# Fitting a nanobody to a mycobacterial NfeD-like domain

How does a protein grip a surface that mixes exposed backbone, greasy side chains and acidic groups? Backbone needs precisely placed hydrogen-bond partners, hydrocarbon needs cover, and charges are costly to pull out of water. This site on the NfeD-like C-terminal domain-containing protein from Mycobacterium poses all three problems.

The target sequence: MSDALAIGCVGKLVVATRGDRGPGEVLVTVRGSKETFLAWSDDPLPKGSMVLVVETRGGRTVVVEPWNE

The starting nanobody: DVQLVESGGGLVQPGGSLRLSCAASGFTLSDYNNGWFRQAPGKEREFIGAIKRGSSTTYYAVSEKGRFTISRDNSKNTLYLQMNSLRPEDTAVYYCAAIEKVDAGGSFNDADYWGQGTLVTVSS

Folding the sequences together gives this model.
Amino acid sequence: MSDALAIGCVGKLVVATRGDRGPGEVLVTVRGSKETFLAWSDDPLPKGSMVLVVETRGGRTVVVEPWNE
Amino acid sequence: DVQLVESGGGLVQPGGSLRLSCAASGFTLSDYNNGWFRQAPGKEREFIGAIKRGSSTTYYAVSEKGRFTISRDNSKNTLYLQMNSLRPEDTAVYYCAAIEKVDAGGSFNDADYWGQGTLVTVSS
Repeated sequence: MSDALAIGCVGKLVVATRGDRGPGEVLVTVRGSKETFLAWSDDPLPKGSMVLVVETRGGRTVVVEPWNE
Repeated sequence: DVQLVESGGGLVQPGGSLRLSCAASGFTLSDYNNGWFRQAPGKEREFIGAIKRGSSTTYYAVSEKGRFTISRDNSKNTLYLQMNSLRPEDTAVYYCAAIEKVDAGGSFNDADYWGQGTLVTVSS
């Protein structure tokens, strides 16, 4: 499944997440293509946060966790 | 000479447990982010989880959460994957990987170093 290839990608939020109240949007690169997914996270994360994709849910929707280098 | 070598694979019954090792030589494993991956026949390689460079912080793909545990023993320069409650669908070649830096737009799937893989077969 091509969405499963997003798991393990690190991206940046282009729209903030609101925890369980609503998704944001993350920009990642998958096989060389920039892709935007709806992104859910446990805690709200602001626009610009770096995040790691840990799950795909179909419908171009992913779950992310905070990632810092 | 930089190398990652996985070991500990084999045949295991459903419900069983297995511990995989990934020994690094030629570099310090904890200076890198370390990941575990697997590839089942006919499927894309998939991310299992990672341990952050310089720390004990771990990340897991949600589907593996609760059954698999990643740890690193820095004194032995070795990464581990503890797999419990194994199922036939866990049958795959398991790979470890090291990535010095993962920025936005990057991926654990584009690691700097890969091991050769170790086969895990879950079957009765």

Numbering runs sequentially along each chain, without an antibody scheme. Every structure and outcome here is a computer prediction, with nothing measured at the bench.

At the start, the binder's CDR3 loop runs along target residues Ile7 to Lys12 and reaches Trp67. CDR1 and CDR2 meet the target's tail, Trp67 to Glu69, and the framework adds further contacts. Each round modifies the best design so far and is judged against it.

## Round 1

What happens if we change asparagine 33 to serine, valine 102 to glutamate, glycine 106 to arginine and asparagine 109 to proline? Computed binding goes down, and the starting design stays. Binder positions 33, 106 and 109 lose their hydrogen bonds to target Glu69, Val10 and Ile7, respectively, and the binder's Gly105 also releases Val10. These losses plausibly matter, but no single substitution can be blamed.

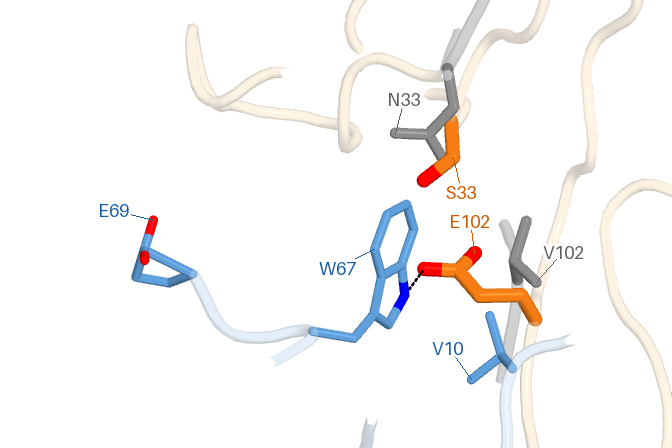
Valine 102 to glutamate and asparagine 33 to serine, with old side chains gray, new ones orange, and target Val10, Trp67 and Glu69 blue. In every panel, a dashed line is a polar contact in that particular model; the description keeps to bonds found in a majority of the models.

## Round 2

What does changing glycine 105 to alanine do? The predicted effect is strongly negative, so glycine stays. This CDR3 residue shares a backbone hydrogen bond with target Val10, whereas alanine only grazes target Thr29. Glycine can adopt backbone angles that strain other residues, and the loop probably needs that freedom here.

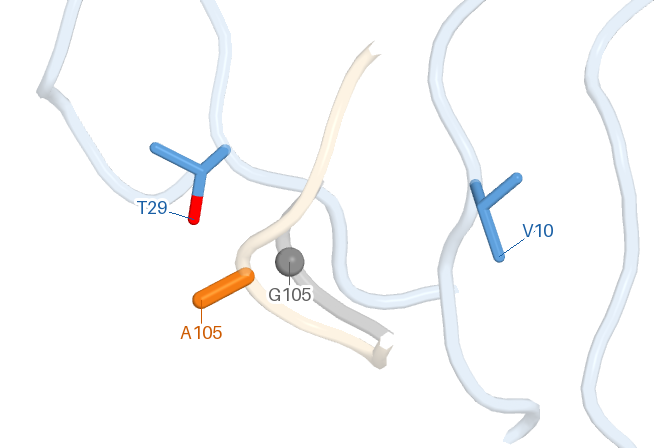
Glycine 105 to alanine, near target Val10 and Thr29.

## Round 3

Suppose we combine tyrosine 59 to phenylalanine, aspartate 103 to glycine, glycine 105 to alanine and serine 107 to arginine? Computed binding falls steeply, and the set is dropped. Position 105 again loses target Val10, while binder residues 107 and 108 lose their hydrogen bonds to target Gly8. The alanine could suffice to explain this, though the others may contribute.

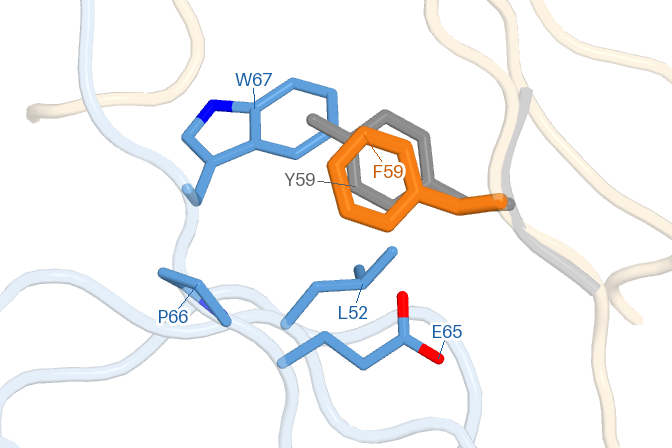
Tyrosine 59 to phenylalanine, with target Leu52, Glu65, Pro66 and Trp67.

## Round 4

How does asparagine 109 to arginine fare? It is predicted to be helpful and is carried forward. Asparagine at this CDR3 position hydrogen-bonds to the backbone of target Ile7. Arginine keeps that bond, adds one to the backbone of target Leu5, and rests against that leucine. Its length and multiple hydrogen-bond donors seem well suited to exposed carbonyls.

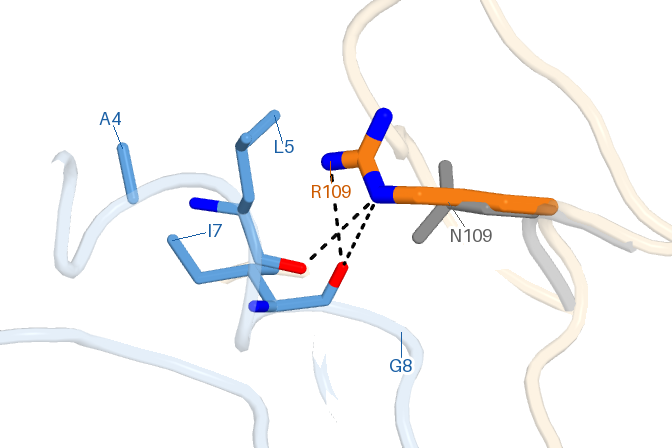
Asparagine 109 to arginine, beside target Ala4, Leu5, Ile7 and Gly8.

## Round 5

And alanine 104 to tyrosine? Computed binding drops, so alanine remains. The ring keeps alanine's contacts with target Gly11 and Lys12 and also reaches target Leu27 and Met50. The contacts do not explain the decline: touching more of the target is no guarantee of improvement.

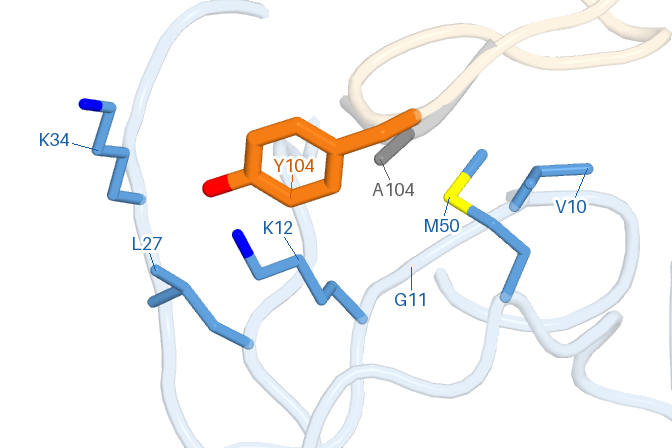
Alanine 104 to tyrosine, among target Gly11, Lys12, Leu27 and Met50.

## Round 6

What follows from arginine 53 to lysine, aspartate 103 to lysine, phenylalanine 108 to leucine and arginine 109 to alanine? Together they are predicted to be harmless, but bring no gain and are not kept. The binder's Lys53 preserves the salt bridge to target Glu69, and its Leu108 still lies against target Leu52 and Trp67. Alanine gives up the contacts of binder Arg109, a loss that the other substitutions may offset.

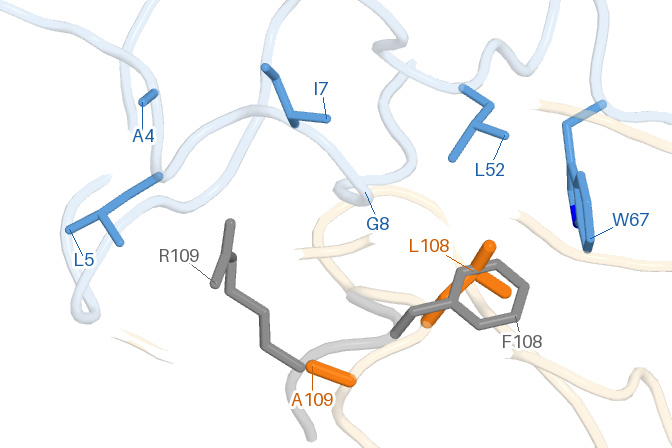
Phenylalanine 108 to leucine and arginine 109 to alanine, with target Leu5, Ile7, Gly8, Leu52 and Trp67.

## Round 7

In CDR1, what comes of asparagine 33 to histidine? Computed binding goes up, and histidine joins the best design so far. Going into this round, asparagine only leans on target Trp67. Histidine does that while also touching and hydrogen-bonding to target Glu69. A compact polar ring appears to suit both an aromatic neighbour and an acidic one.

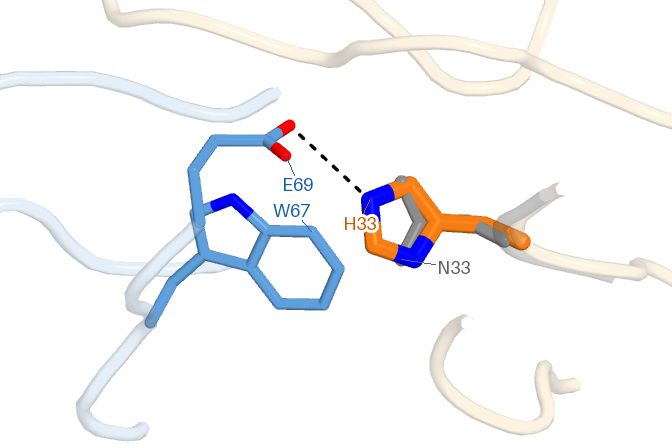
Asparagine 33 to histidine, beside target Trp67 and Glu69.

## Round 8

What about arginine 53 to glutamate, in CDR2? The predicted effect is negative, and arginine is retained. Its salt bridge with target Glu69 disappears, and glutamate finds no lasting partner. The likely reason is that an acid now sits near the target's acidic tail.

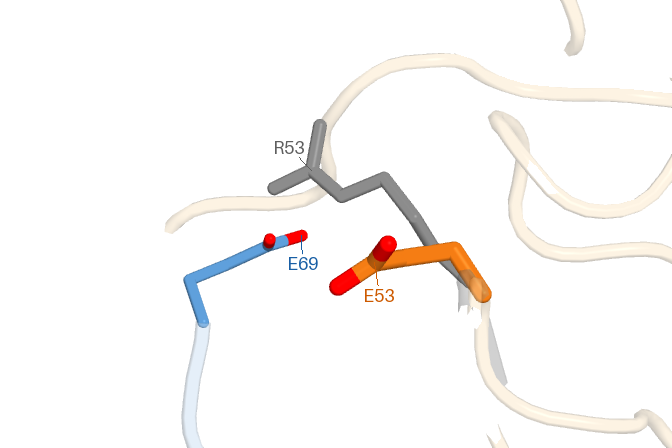
Arginine 53 to glutamate, with target Glu69.

## Round 9

Does anything move when we change aspartate 103 to proline? Computed binding stays about level, and proline is not adopted. Aspartate sits near the like charge of target Glu69; proline removes that repulsion but merely brushes target Val10, Met50 and Glu69. Removing the charge this way seems insufficient for a gain.

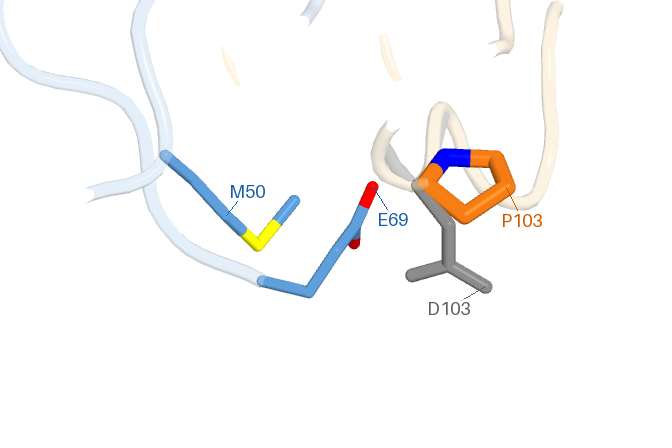
Aspartate 103 to proline, near target Met50 and Glu69.

## Round 10

How is serine 107 to tryptophan received? It is predicted to be very harmful and is discarded. Serine hydrogen-bonds to the backbone of target Gly8 and nestles against target Cys9. Tryptophan does neither, and binder Val102 loses its backbone bonds to target Trp67 and Glu69. The bulky ring probably unseats a stretch of CDR3.

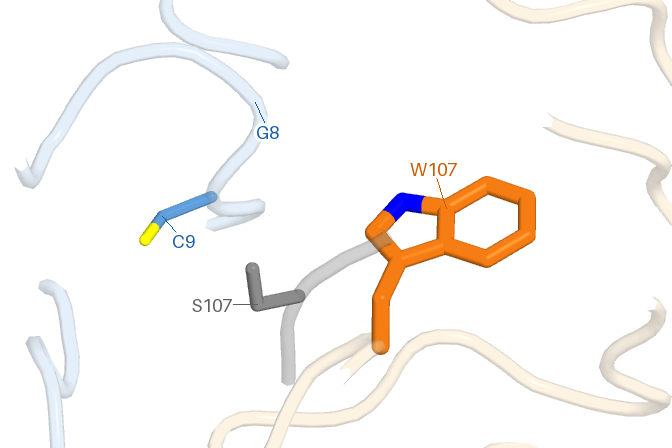
Serine 107 to tryptophan, next to target Gly8 and Cys9.

## Round 11

Now take tyrosine 59 to asparagine, lysine 101 to arginine, valine 102 to leucine and aspartate 103 to tyrosine: which way does it go? Computed binding rises, and all four are carried forward.

The binder's Asn59 trades contact with target Trp67 for a hydrogen bond to target Glu65, while its Arg101 stays against target Glu69. Leucine keeps valine's contacts and adds packing on Trp67. Binder Tyr103 replaces a like-charge encounter with packing against target Met50 and Glu69. Fuller coverage may outweigh the loss of binder Arg53's salt bridge, but the credit belongs to the group.

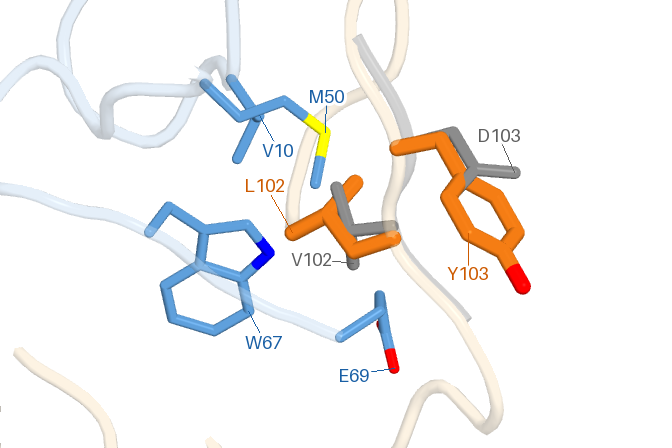
Valine 102 to leucine and aspartate 103 to tyrosine, with target Val10, Met50, Trp67 and Glu69.

## Round 12

Where does lysine 52 to valine lead? The predicted effect is neutral, so lysine stays. This CDR2 position exchanges a hydrogen bond to the backbone of target Asn68 for contact with target Trp67, and binder Arg101 gains a salt bridge to target Glu69. The gains and the loss may roughly cancel.

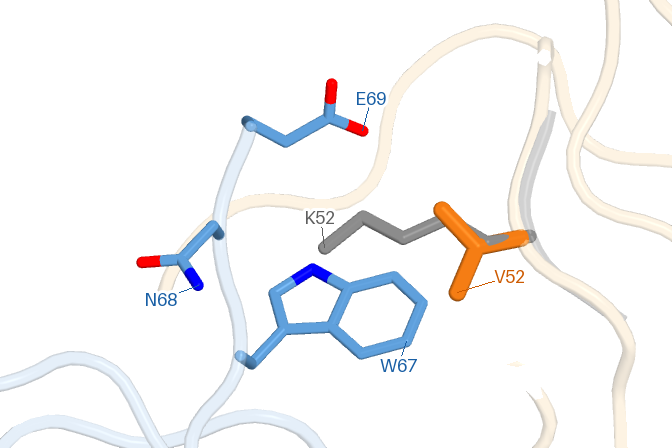
Lysine 52 to valine, near target Trp67, Asn68 and Glu69.

## Round 13

What if we turn arginine 109 to leucine? Computed binding goes down, and arginine keeps its place. Leucine's side chain cannot donate hydrogen bonds to the backbone of target Leu5 and Ile7, and it settles against nothing else. This supports a role for arginine's polar reach, although alanine was tolerated amid the other substitutions of round 6.

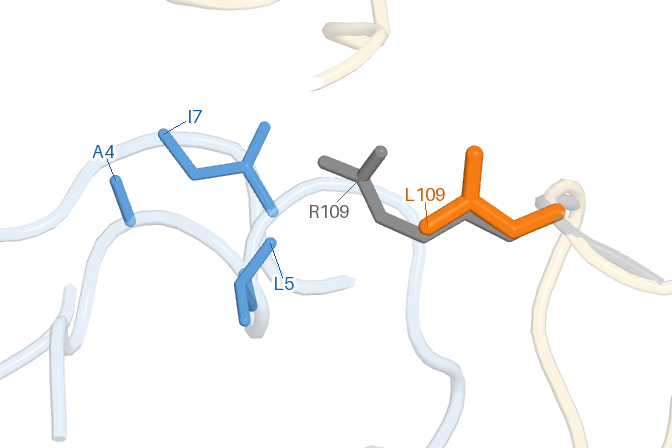
Arginine 109 to leucine, beside target Ala4, Leu5 and Ile7.

## Round 14

What does returning asparagine 59 to tyrosine do? Computed binding hardly shifts, and asparagine remains. Tyrosine gives up the hydrogen bond to target Glu65 but lies against target Leu52, Glu65 and Trp67. Either arrangement seems to serve, suggesting that the gain in round 11 arises mainly in CDR3.

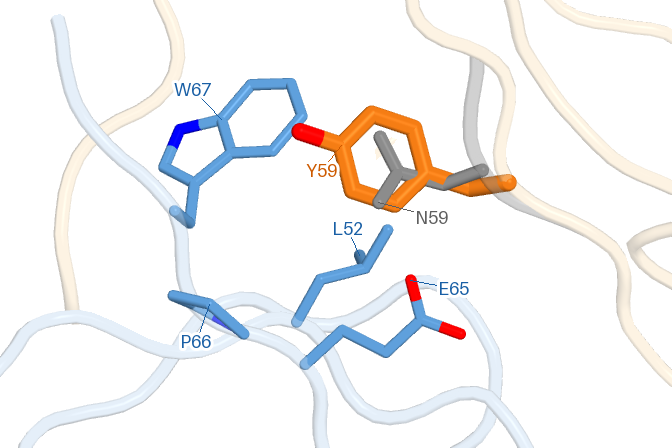
Asparagine 59 to tyrosine, with target Leu52, Glu65, Pro66 and Trp67.

## Round 15

How do glutamate 100 to histidine, leucine 102 to asparagine, glycine 105 to serine and glycine 106 to leucine fare together? Their predicted effect is severely negative, and none is kept. Both former glycines lose their backbone bonds to target Val10, position 102 comes away from the target, and binder His33 releases target Glu69. The damage is too widespread to assign to one substitution.

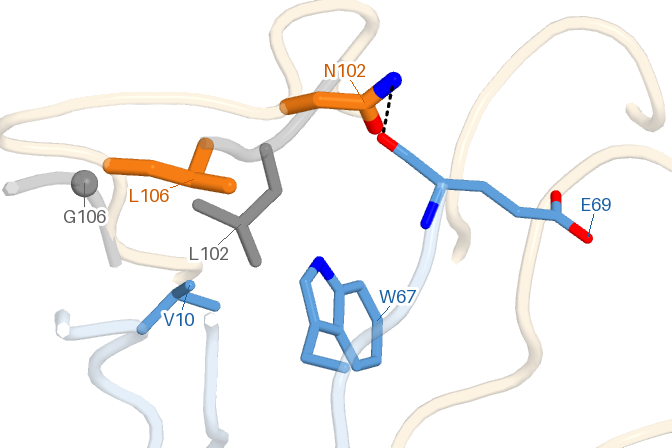
Leucine 102 to asparagine and glycine 106 to leucine, with target Val10, Trp67 and Glu69.

## Round 16

And leucine 102 to asparagine alone? Computed binding goes down sharply, so leucine stays. Asparagine hydrogen-bonds to target Trp67 and touches target Glu69, but leucine's packing on target Val10 and Trp67 is gone, along with its backbone bonds. Neighbouring binder Tyr103 loses its contacts too. Since leucine and asparagine are similar in size, hydrophobic character is probably what anchors this spot.

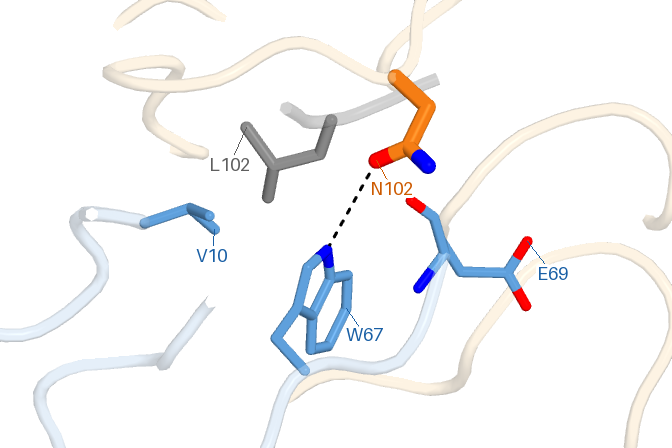
Leucine 102 to asparagine, among target Val10, Trp67 and Glu69.

## Round 17

What would you expect from serine 107 to aspartate? It is predicted to be harmless, though it is not taken up. Aspartate stays against target Cys9 but loses the hydrogen bond to target Gly8, and binder Phe108 slips off target Leu52 and Trp67. Compared with tryptophan, this suggests that size matters more here than serine's hydrogen bond.

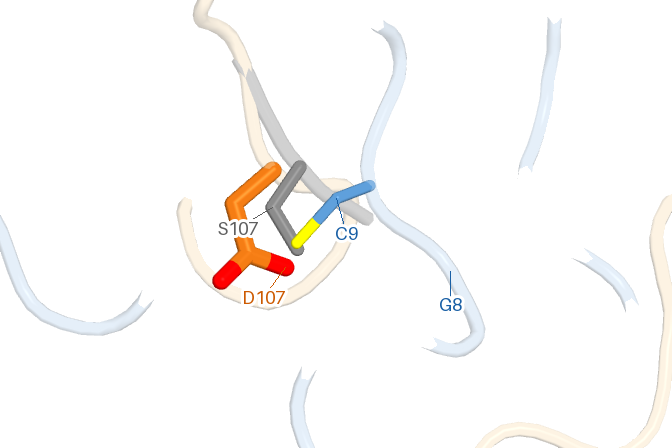
Serine 107 to aspartate, next to target Gly8 and Cys9.

## Round 18

How about glutamate 100 to glutamine? Computed binding is essentially unchanged, and glutamate stays. Both side chains only skim target Glu69. Binder Arg53 regains its salt bridge to that residue, with no evident benefit.

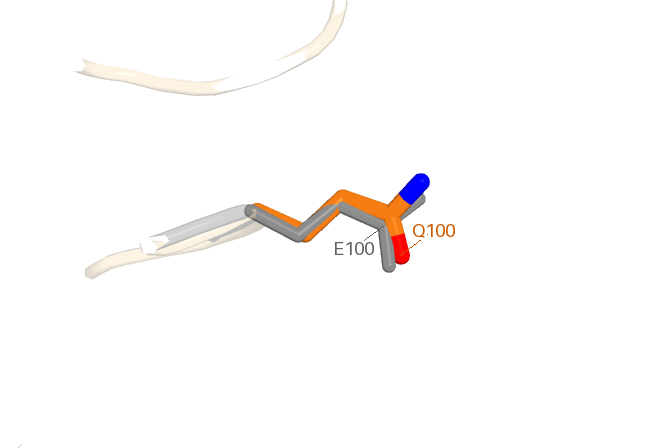
Glutamate 100 to glutamine, with no target residue close enough to be drawn.

## Round 19

What results from histidine 33 to tryptophan? The substitution is predicted to be highly harmful, and histidine is retained. Tryptophan makes the same kinds of contact with target Trp67 and Glu69. However, binder Arg101 and Tyr103 both lose their packing on Glu69, and Tyr103 also leaves target Met50. The larger ring may crowd CDR3 out of position.

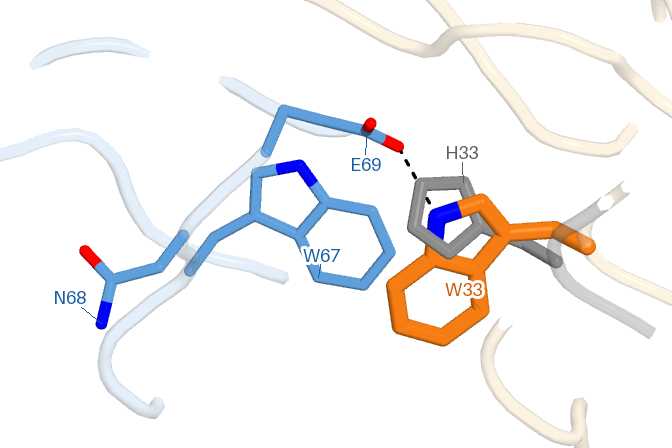
Histidine 33 to tryptophan, beside target Trp67, Asn68 and Glu69.

## What this target wants

The best design overall carries the substitutions of rounds 4, 7 and 11, and its predicted binding is far better than that of the starting nanobody.

Its sequence: DVQLVESGGGLVQPGGSLRLSCAASGFTLSDYHNGWFRQAPGKEREFIGAIKRGSSTTNYAVSEKGRFTISRDNSKNTLYLQMNSLRPEDTAVYYCAAIERLYAGGSFRDADYWGQGTLVTVSS

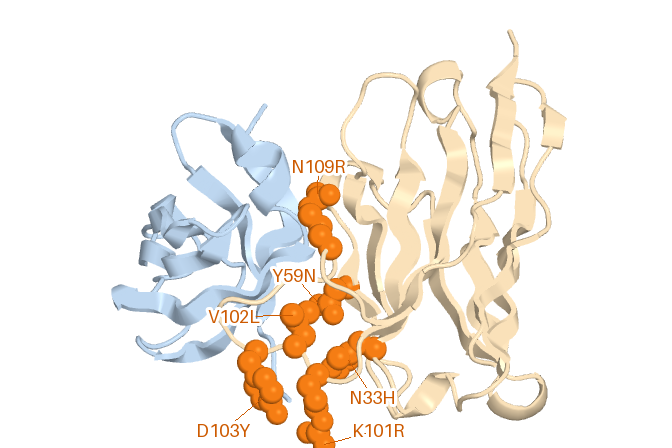
The final complex, with the target pale blue, the binder pale orange and side chains that differ from the start as orange spheres.

The predictions favor a CDR3 whose backbone bonds to target Gly8 and Val10, with glycine at binder position 105 and a small side chain at 107. Binder Gly106 also bonds to Val10, though it is never varied alone. Around that stretch, they favor a hydrophobic residue at 102 against target Val10 and Trp67, arginine at 109 reaching the backbone of target Leu5 and Ile7, and histidine at 33 meeting target Trp67 and Glu69. Binder Arg101 and Tyr103 are supported only as part of a group, while positions 52, 59 and 100 tolerate the alternatives tried singly.

They disfavor an acid at binder position 53, asparagine at 102, leucine at 109, and large aromatic rings at 33, 104 or 107. At 105, even one added methyl group is predicted to be too much.